Scientist: The target is the penicillinase repressor from Enterococcus: MKITNKELEILQILWASETALNAKQISEFKEGMIMSTVQTTLRKLLQKELIRVDDIIYSGTVLSRTFAPTLTQEAFIAMQYQNLSIANFVSHLLKNKKSKENDQELKEVYEILKEKTEGK

The starting minibinder is: SKEALAKIFAETDVAEPLRRVLEESPDSIEAKLAFIARMLEIIFPYYQQVKNDPANRASRDQLIKNFTALEFFKEELEAQQ

This is the structural model for those sequences.
Amino acid sequence: MKITNKELEILQILWASETALNAKQISEFKEGMIMSTVQTTLRKLLQKELIRVDDIIYSGTVLSRTFAPTLTQEAFIAMQYQNLSIANFVSHLLKNKKSKENDQELKEVYEILKEKTEGK
Amino acid sequence: SKEALAKIFAETDVAEPLRRVLEESPDSIEAKLAFIARMLEIIFPYYQQVKNDPANRASRDQLIKNFTALEFFKEELEAQQ
Repeated sequence: MKITNKELEILQILWASETALNAKQISEFKEGMIMSTVQTTLRKLLQKELIRVDDIIYSGTVLSRTFAPTLTQEAFIAMQYQNLSIANFVSHLLKNKKSKENDQELKEVYEILKEKTEGK
Repeated sequence: SKEALAKIFAETDVAEPLRRVLEESPDSIEAKLAFIARMLEIIFPYYQQVKNDPANRASRDQLIKNFTALEFFKEELEAQQ
């Protein structure tokens, strides 16, 4: 799935937050985030089903939606690498660990990737 | 009544018909935005009533869907100003 830099930036804000955020709160996380850009980006993320509406609340006197991600950051990364060879991914993990004592961990990663590719 | 209208928002997709009516209307952008704001305020009390009740999950989801569609139209109108 292809996403823009602005879409990723908003997802990163939502993944870092313990609570769902409205557009105003998102725009306040970084200097230079324009509300109209945040609103357009949220619309695209909703259409891609990468975020969901969590609640409707008052923000001051105005009603607003709050947003939460539909995927964990880890699940999103796994989805983006679904074309990556499982062998290549496992090879990178083994290089970084320098031992094969963590076979259970590798099995768990393999099953996650297999489920994501077959669950489509 | 406001209650009857809110229930319609909980049961059917009404934001798209409303969008078409407003797009064909000669009213000012400001009047259209005020109308949308009023519709959102009508949705909210019923949303509050049903949002935490699992038996009303479908109504909650429909209200959010209509609210979201009206918010998209509102944002498009604001961009024309």

Colleague: All structures and binding outcomes here are computed predictions, with no measurements behind them.

Scientist: If the binder carries F44V+Y47T, does its binding get stronger?

Colleague: No, it is predicted to weaken sharply. On binder helix 3, Phe44 rests against target Ile56, Tyr58 and Leu63, while binder Tyr47 hydrogen-bonds to target Asp55 and the Ile56 backbone. The variant has no reliable bound position, probably because the shorter side chains cannot span that surface.

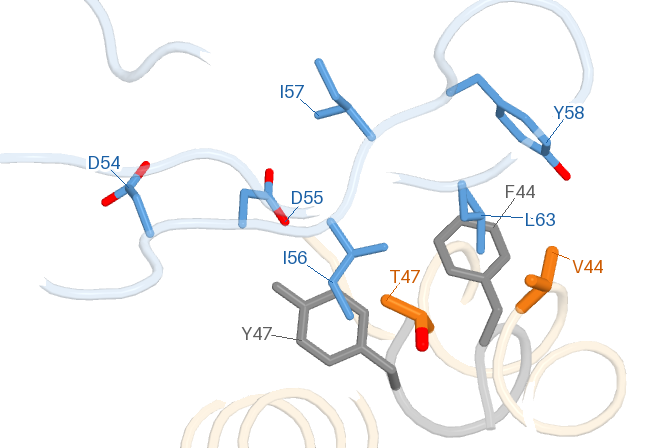
F44V+Y47T is shown with old side chains in gray, new ones in orange, and target residues, including Asp55, Ile56, Tyr58 and Leu63, in blue. Throughout, dashed lines are the polar contacts of just the one model drawn; the discussion ignores those that don't recur across predictions.

Scientist: Where does F67K+T68I land relative to the starting design?

Colleague: Far below it in predicted binding. On binder helix 4, Phe67 contacts target Ile56, Leu63 and Arg65, and binder Thr68 hydrogen-bonds to that arginine. No convincing complex emerges. Lysine likely suits neither the nonpolar patch nor the nearby positive charge, and isoleucine lacks threonine's hydroxyl.

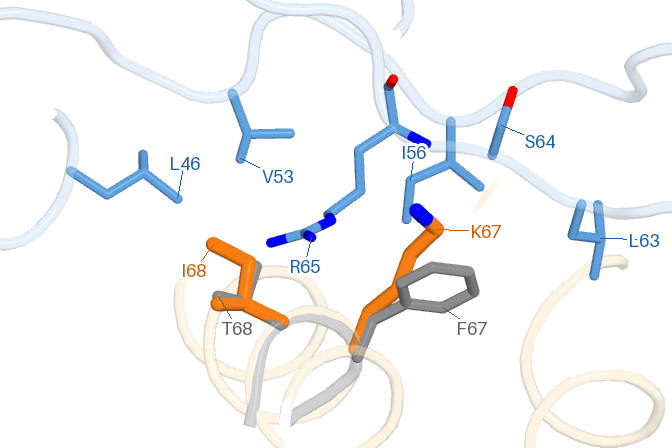
F67K+T68I is overlaid on the earlier pose, near target Ile56, Leu63 and Arg65.

Scientist: Rank I64V+E75R against the best design so far: which binds more strongly?

Colleague: The starting design, by a wide predicted margin. Its Ile64 touches target Val53, and its Glu75 meets target Gln39 and forms a salt bridge with target Arg65. The variant's placement is uncertain. Reversing the charge plausibly repels that arginine, though trimming isoleucine may also matter.

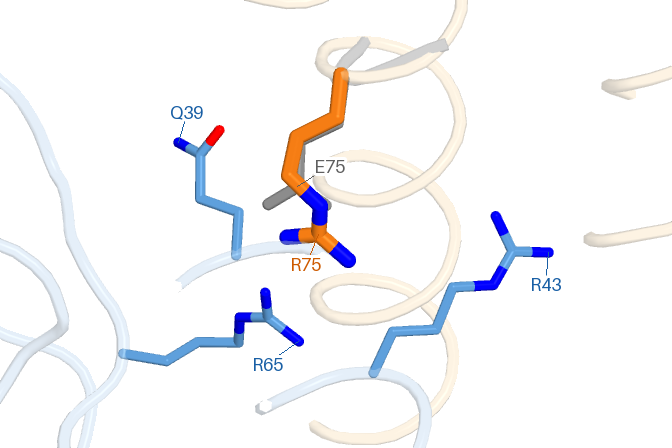
E75R is overlaid on the earlier pose, near target Gln39, Arg43 and Arg65.

Scientist: Would I64Y+F67D strengthen binding?

Colleague: No, predicted binding falls steeply, with no dependable pose. Aspartate replaces the ring covering target Ile56 and Leu63, and burying a charge there is probably costly. Tyrosine may also be too bulky beside target Val53.

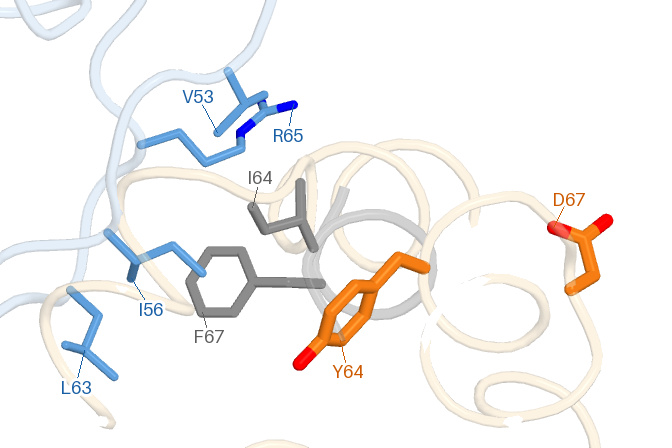
I64Y+F67D is overlaid on the earlier pose, near target Val53, Ile56, Leu63 and Arg65.

Scientist: Where does L40A+E71L land?

Colleague: Far below the start in the predictions. Binder Leu40 only grazes target Leu63, whereas binder Glu71 lies along target Arg65 and forms a salt bridge with it. The new contacts are uncertain, but losing that charge pairing is a plausible cause.

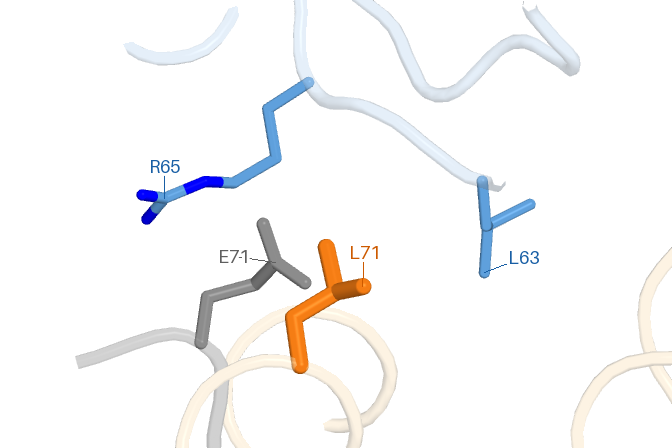
E71L is shown with target Leu63 and Arg65.

Scientist: Which binds more strongly, K51H+E71W or the best design so far?

Colleague: The starting design is predicted to be much stronger. The changes remove the charges that pair binder Lys51 with target Asp55 and binder Glu71 with target Arg65. Mostly neutral histidine and bulky tryptophan seem poor substitutes, and the variant cannot be placed reliably.

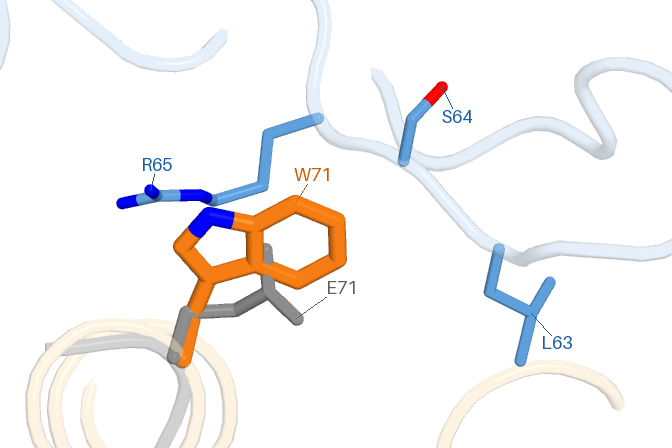
E71W is overlaid on the earlier pose, near target Leu63, Ser64 and Arg65.

Scientist: If the binder carries L40G+K65A, does binding get stronger?

Colleague: Yes, much stronger in the prediction, so both changes carry forward. Binder Gly40 only brushes target Leu63, as leucine does, and binder position 65 has no lasting target contact before or after. Binder Phe72 even loses touch with target Leu46. The contacts do not explain this gain.

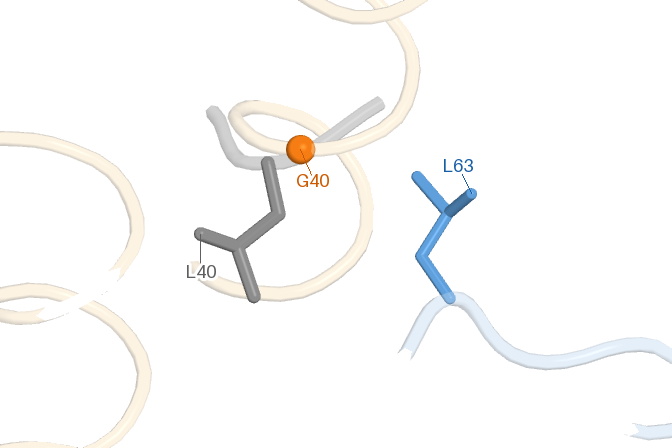
L40G is shown with target Leu63.

Scientist: Where does S25G+F44Y land relative to this new best design?

Colleague: Far below it in predicted binding, with no trustworthy pose. Binder Ser25 sits in a loop without steady target contact, while tyrosine adds a hydroxyl to the ring facing target Ile56, Tyr58 and Leu63. Glycine might loosen the loop, but this pair cannot separate the effects.

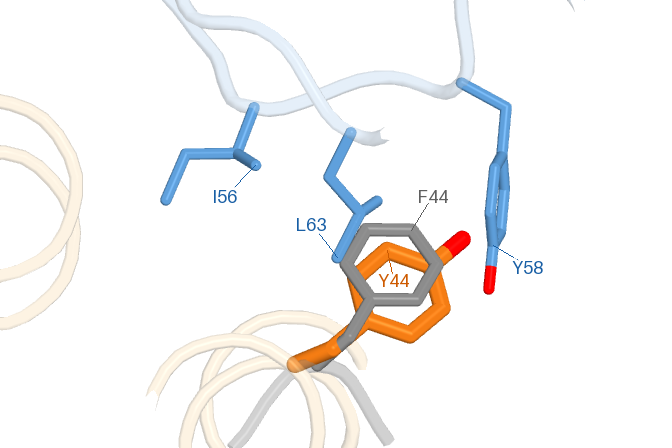
F44Y is overlaid on the earlier pose, near target Ile56, Tyr58 and Leu63.

Scientist: Rank P17Y+F72D against the best design so far.

Colleague: The best design so far is predicted to bind far more strongly. Position 17, on binder helix 2, has no steady target contact either way. Binder Phe72 leans on target Arg43, but aspartate hardly reaches it, and the binder shifts. The ring's broad surface may help seat helix 4.

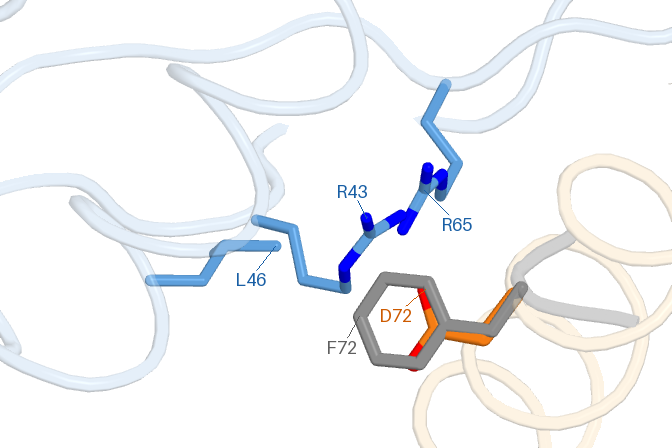
F72D is shown with target Arg43, Leu46 and Arg65.

Scientist: Would P17Y+F44Y make binding stronger?

Colleague: Yes, predicted binding improves, and both changes are kept. Binder Tyr44 retains phenylalanine's contacts with target Ile56, Tyr58 and Leu63, while binder Tyr17 makes no lasting contact. That leaves the gain unexplained, and neither change earns sole credit. Tyrosine evidently can fit at 44, which casts suspicion on S25G in the earlier pair.

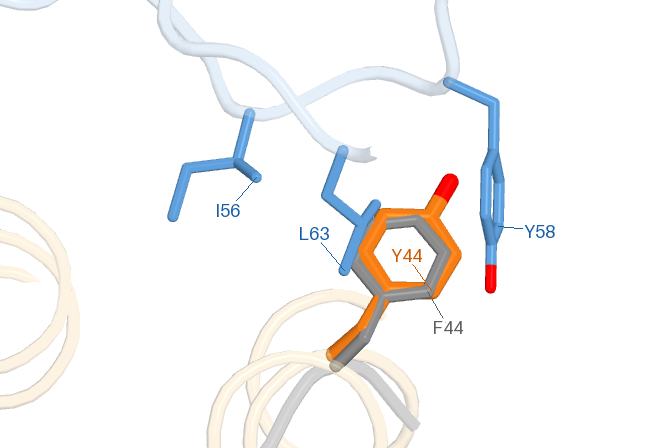
F44Y is shown with target Ile56, Tyr58 and Leu63.

Scientist: Where does I8A+F72D land against that design?

Colleague: Below it in predicted binding. Binder Asp72 now forms a salt bridge with target Arg43, yet this may not repay the loss of the ring. Position 8, on binder helix 1, does not steadily engage the target as either residue, though alanine could weaken the binder's own fold.

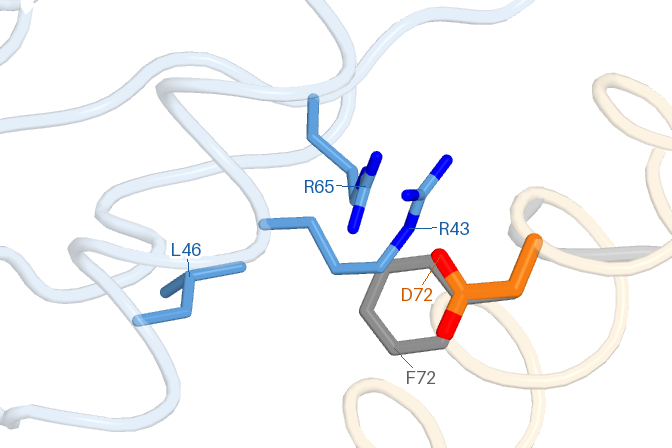
F72D is shown with target Arg43, Leu46 and Arg65.

Scientist: Which binds more strongly, F72Y+K74Y or the best design so far?

Colleague: The best design so far, by a large predicted margin. Binder Tyr72 leaves target Arg43 to contact and hydrogen-bond with target Arg65. Binder Tyr74 settles against target Val62, which lysine only skims. Binder Tyr44 gains a hydrogen bond to the target's Ile56 backbone, and binder Glu71 hydrogen-bonds to target Gln39 and touches Ser64 there. However, target Arg65 loses its packing with binder Phe67 and Glu71 and its salt bridge to binder Glu75. Those losses seem to outweigh the additions.

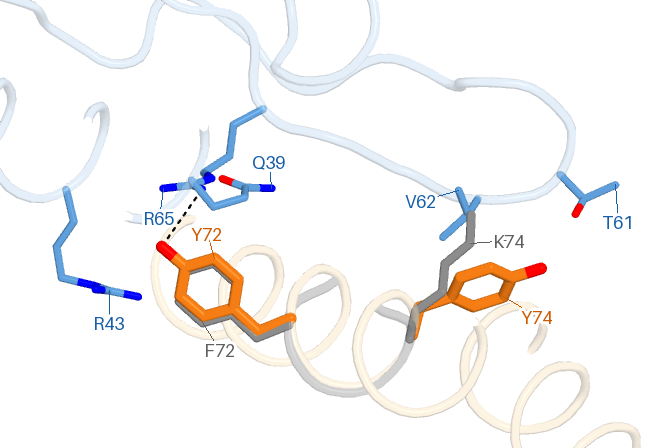
F72Y+K74Y is shown near target Arg43, Val62 and Arg65, with the old binder overlaid on the new pose.

Scientist: If the binder carries Y44F+Y47F, does binding get stronger?

Colleague: No, it is expected to weaken greatly. Both rings keep their packing, but binder Phe47 loses the hydrogen bonds to target Asp55 and the Ile56 backbone. The missing hydroxyl at 47 is the likely cause, although reverting 44 may contribute.

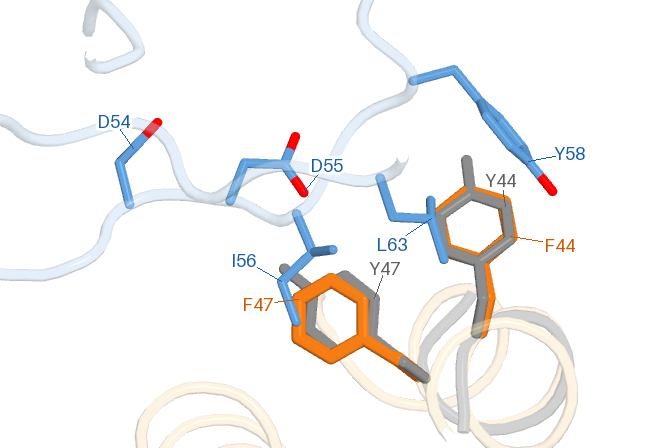
Y44F+Y47F is shown with target Asp55, Ile56, Tyr58 and Leu63.

Scientist: Where does I64Y+E71Q land?

Colleague: Far below the best design so far in predicted binding. In that design, binder Ile64 meets target Val53, and binder Glu71 lies against target Arg65, now without a salt bridge. The variant has no settled placement. Tyrosine may crowd the valine, consistent with the earlier I64Y pair, while neutral glutamine gives up any attraction to arginine.

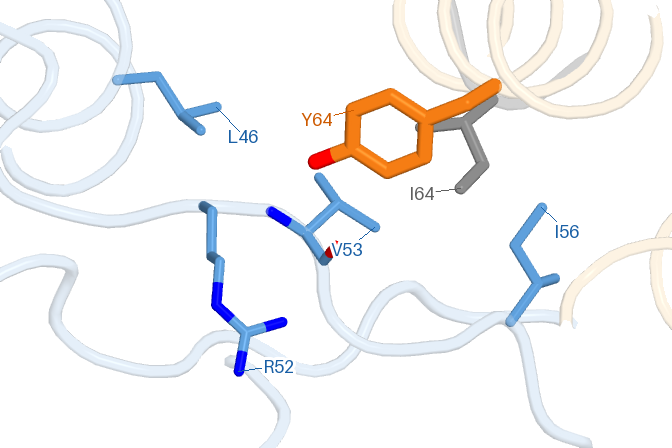
I64Y is overlaid on the earlier pose, near target Leu46, Val53 and Ile56.

Scientist: Rank E23T+A58R against the best design so far.

Colleague: They look equivalent in the predictions, so the changes are not kept. These positions, on binder helices 2 and 4, make no persistent target contact before or after, which probably explains the indifference.

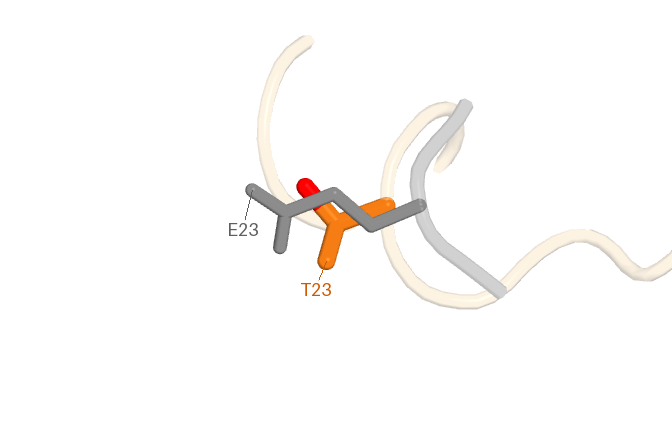
E23T is shown with no target residue close enough to draw.

Scientist: Would E41I+Y47F strengthen binding?

Colleague: No, predicted binding drops sharply. Binder Glu41 hydrogen-bonds to target Tyr58 in the starting design, but here it only grazes target Tyr58 and Leu63, as does isoleucine. Binder Phe47 again keeps its packing but loses the hydrogen bonds to target Asp55 and the Ile56 backbone. The repeat points to that hydroxyl, though Y47F never appears alone.

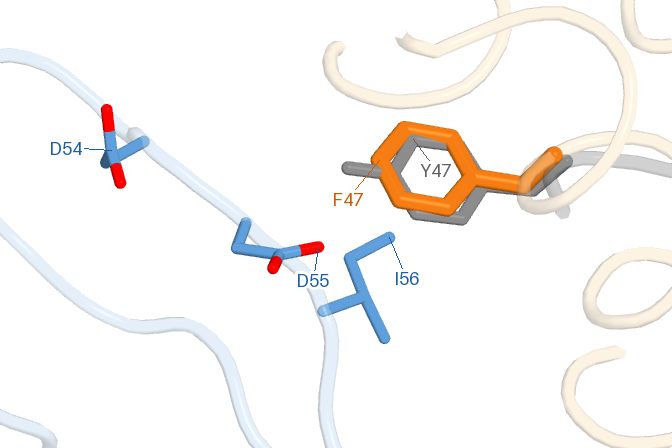
Y47F is shown with target Asp54, Asp55 and Ile56.

Scientist: Which design is best overall?

Colleague: The one carrying P17Y+L40G+F44Y+K65A, with a confidently modelled interface and far better predicted binding than the start. Its sequence is: SKEALAKIFAETDVAEYLRRVLEESPDSIEAKLAFIARMGEIIYPYYQQVKNDPANRASRDQLIANFTALEFFKEELEAQQ

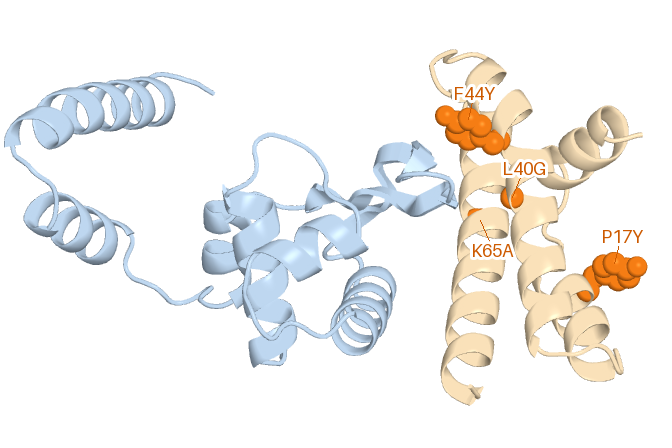
The whole final complex shows the target in pale blue, the binder in pale orange, and side chains that differ from the start as orange spheres.

Scientist: What does this target want from a binder?

Colleague: The predictions favor aromatic rings at binder positions 44 and 67 over target Ile56 and Leu63, and isoleucine at binder position 64 against target Val53. Polar contacts border that patch: binder Tyr47 hydrogen-bonds to target Asp55 and the Ile56 backbone, binder Lys51 pairs with target Asp55, and binder Arg60, never varied, hydrogen-bonds to the target's Asp54 backbone.

They also favor surrounding target Arg65 with binder Phe67, Thr68, Glu71 and a salt-bridging Glu75, while binder Phe72 rests on target Arg43. Glycine at binder position 40 with alanine at 65 is favored as a pair, as are tyrosines at 17 and 44, for reasons the contacts leave open.

Because the changes come in pairs, single-position preferences are inferences. Still, the predictions argue against putting charges in place of interface rings, removing binder Tyr47's hydroxyl, adding bulk at binder position 64, or neutralizing or reversing the acidic side chains facing target Arg65.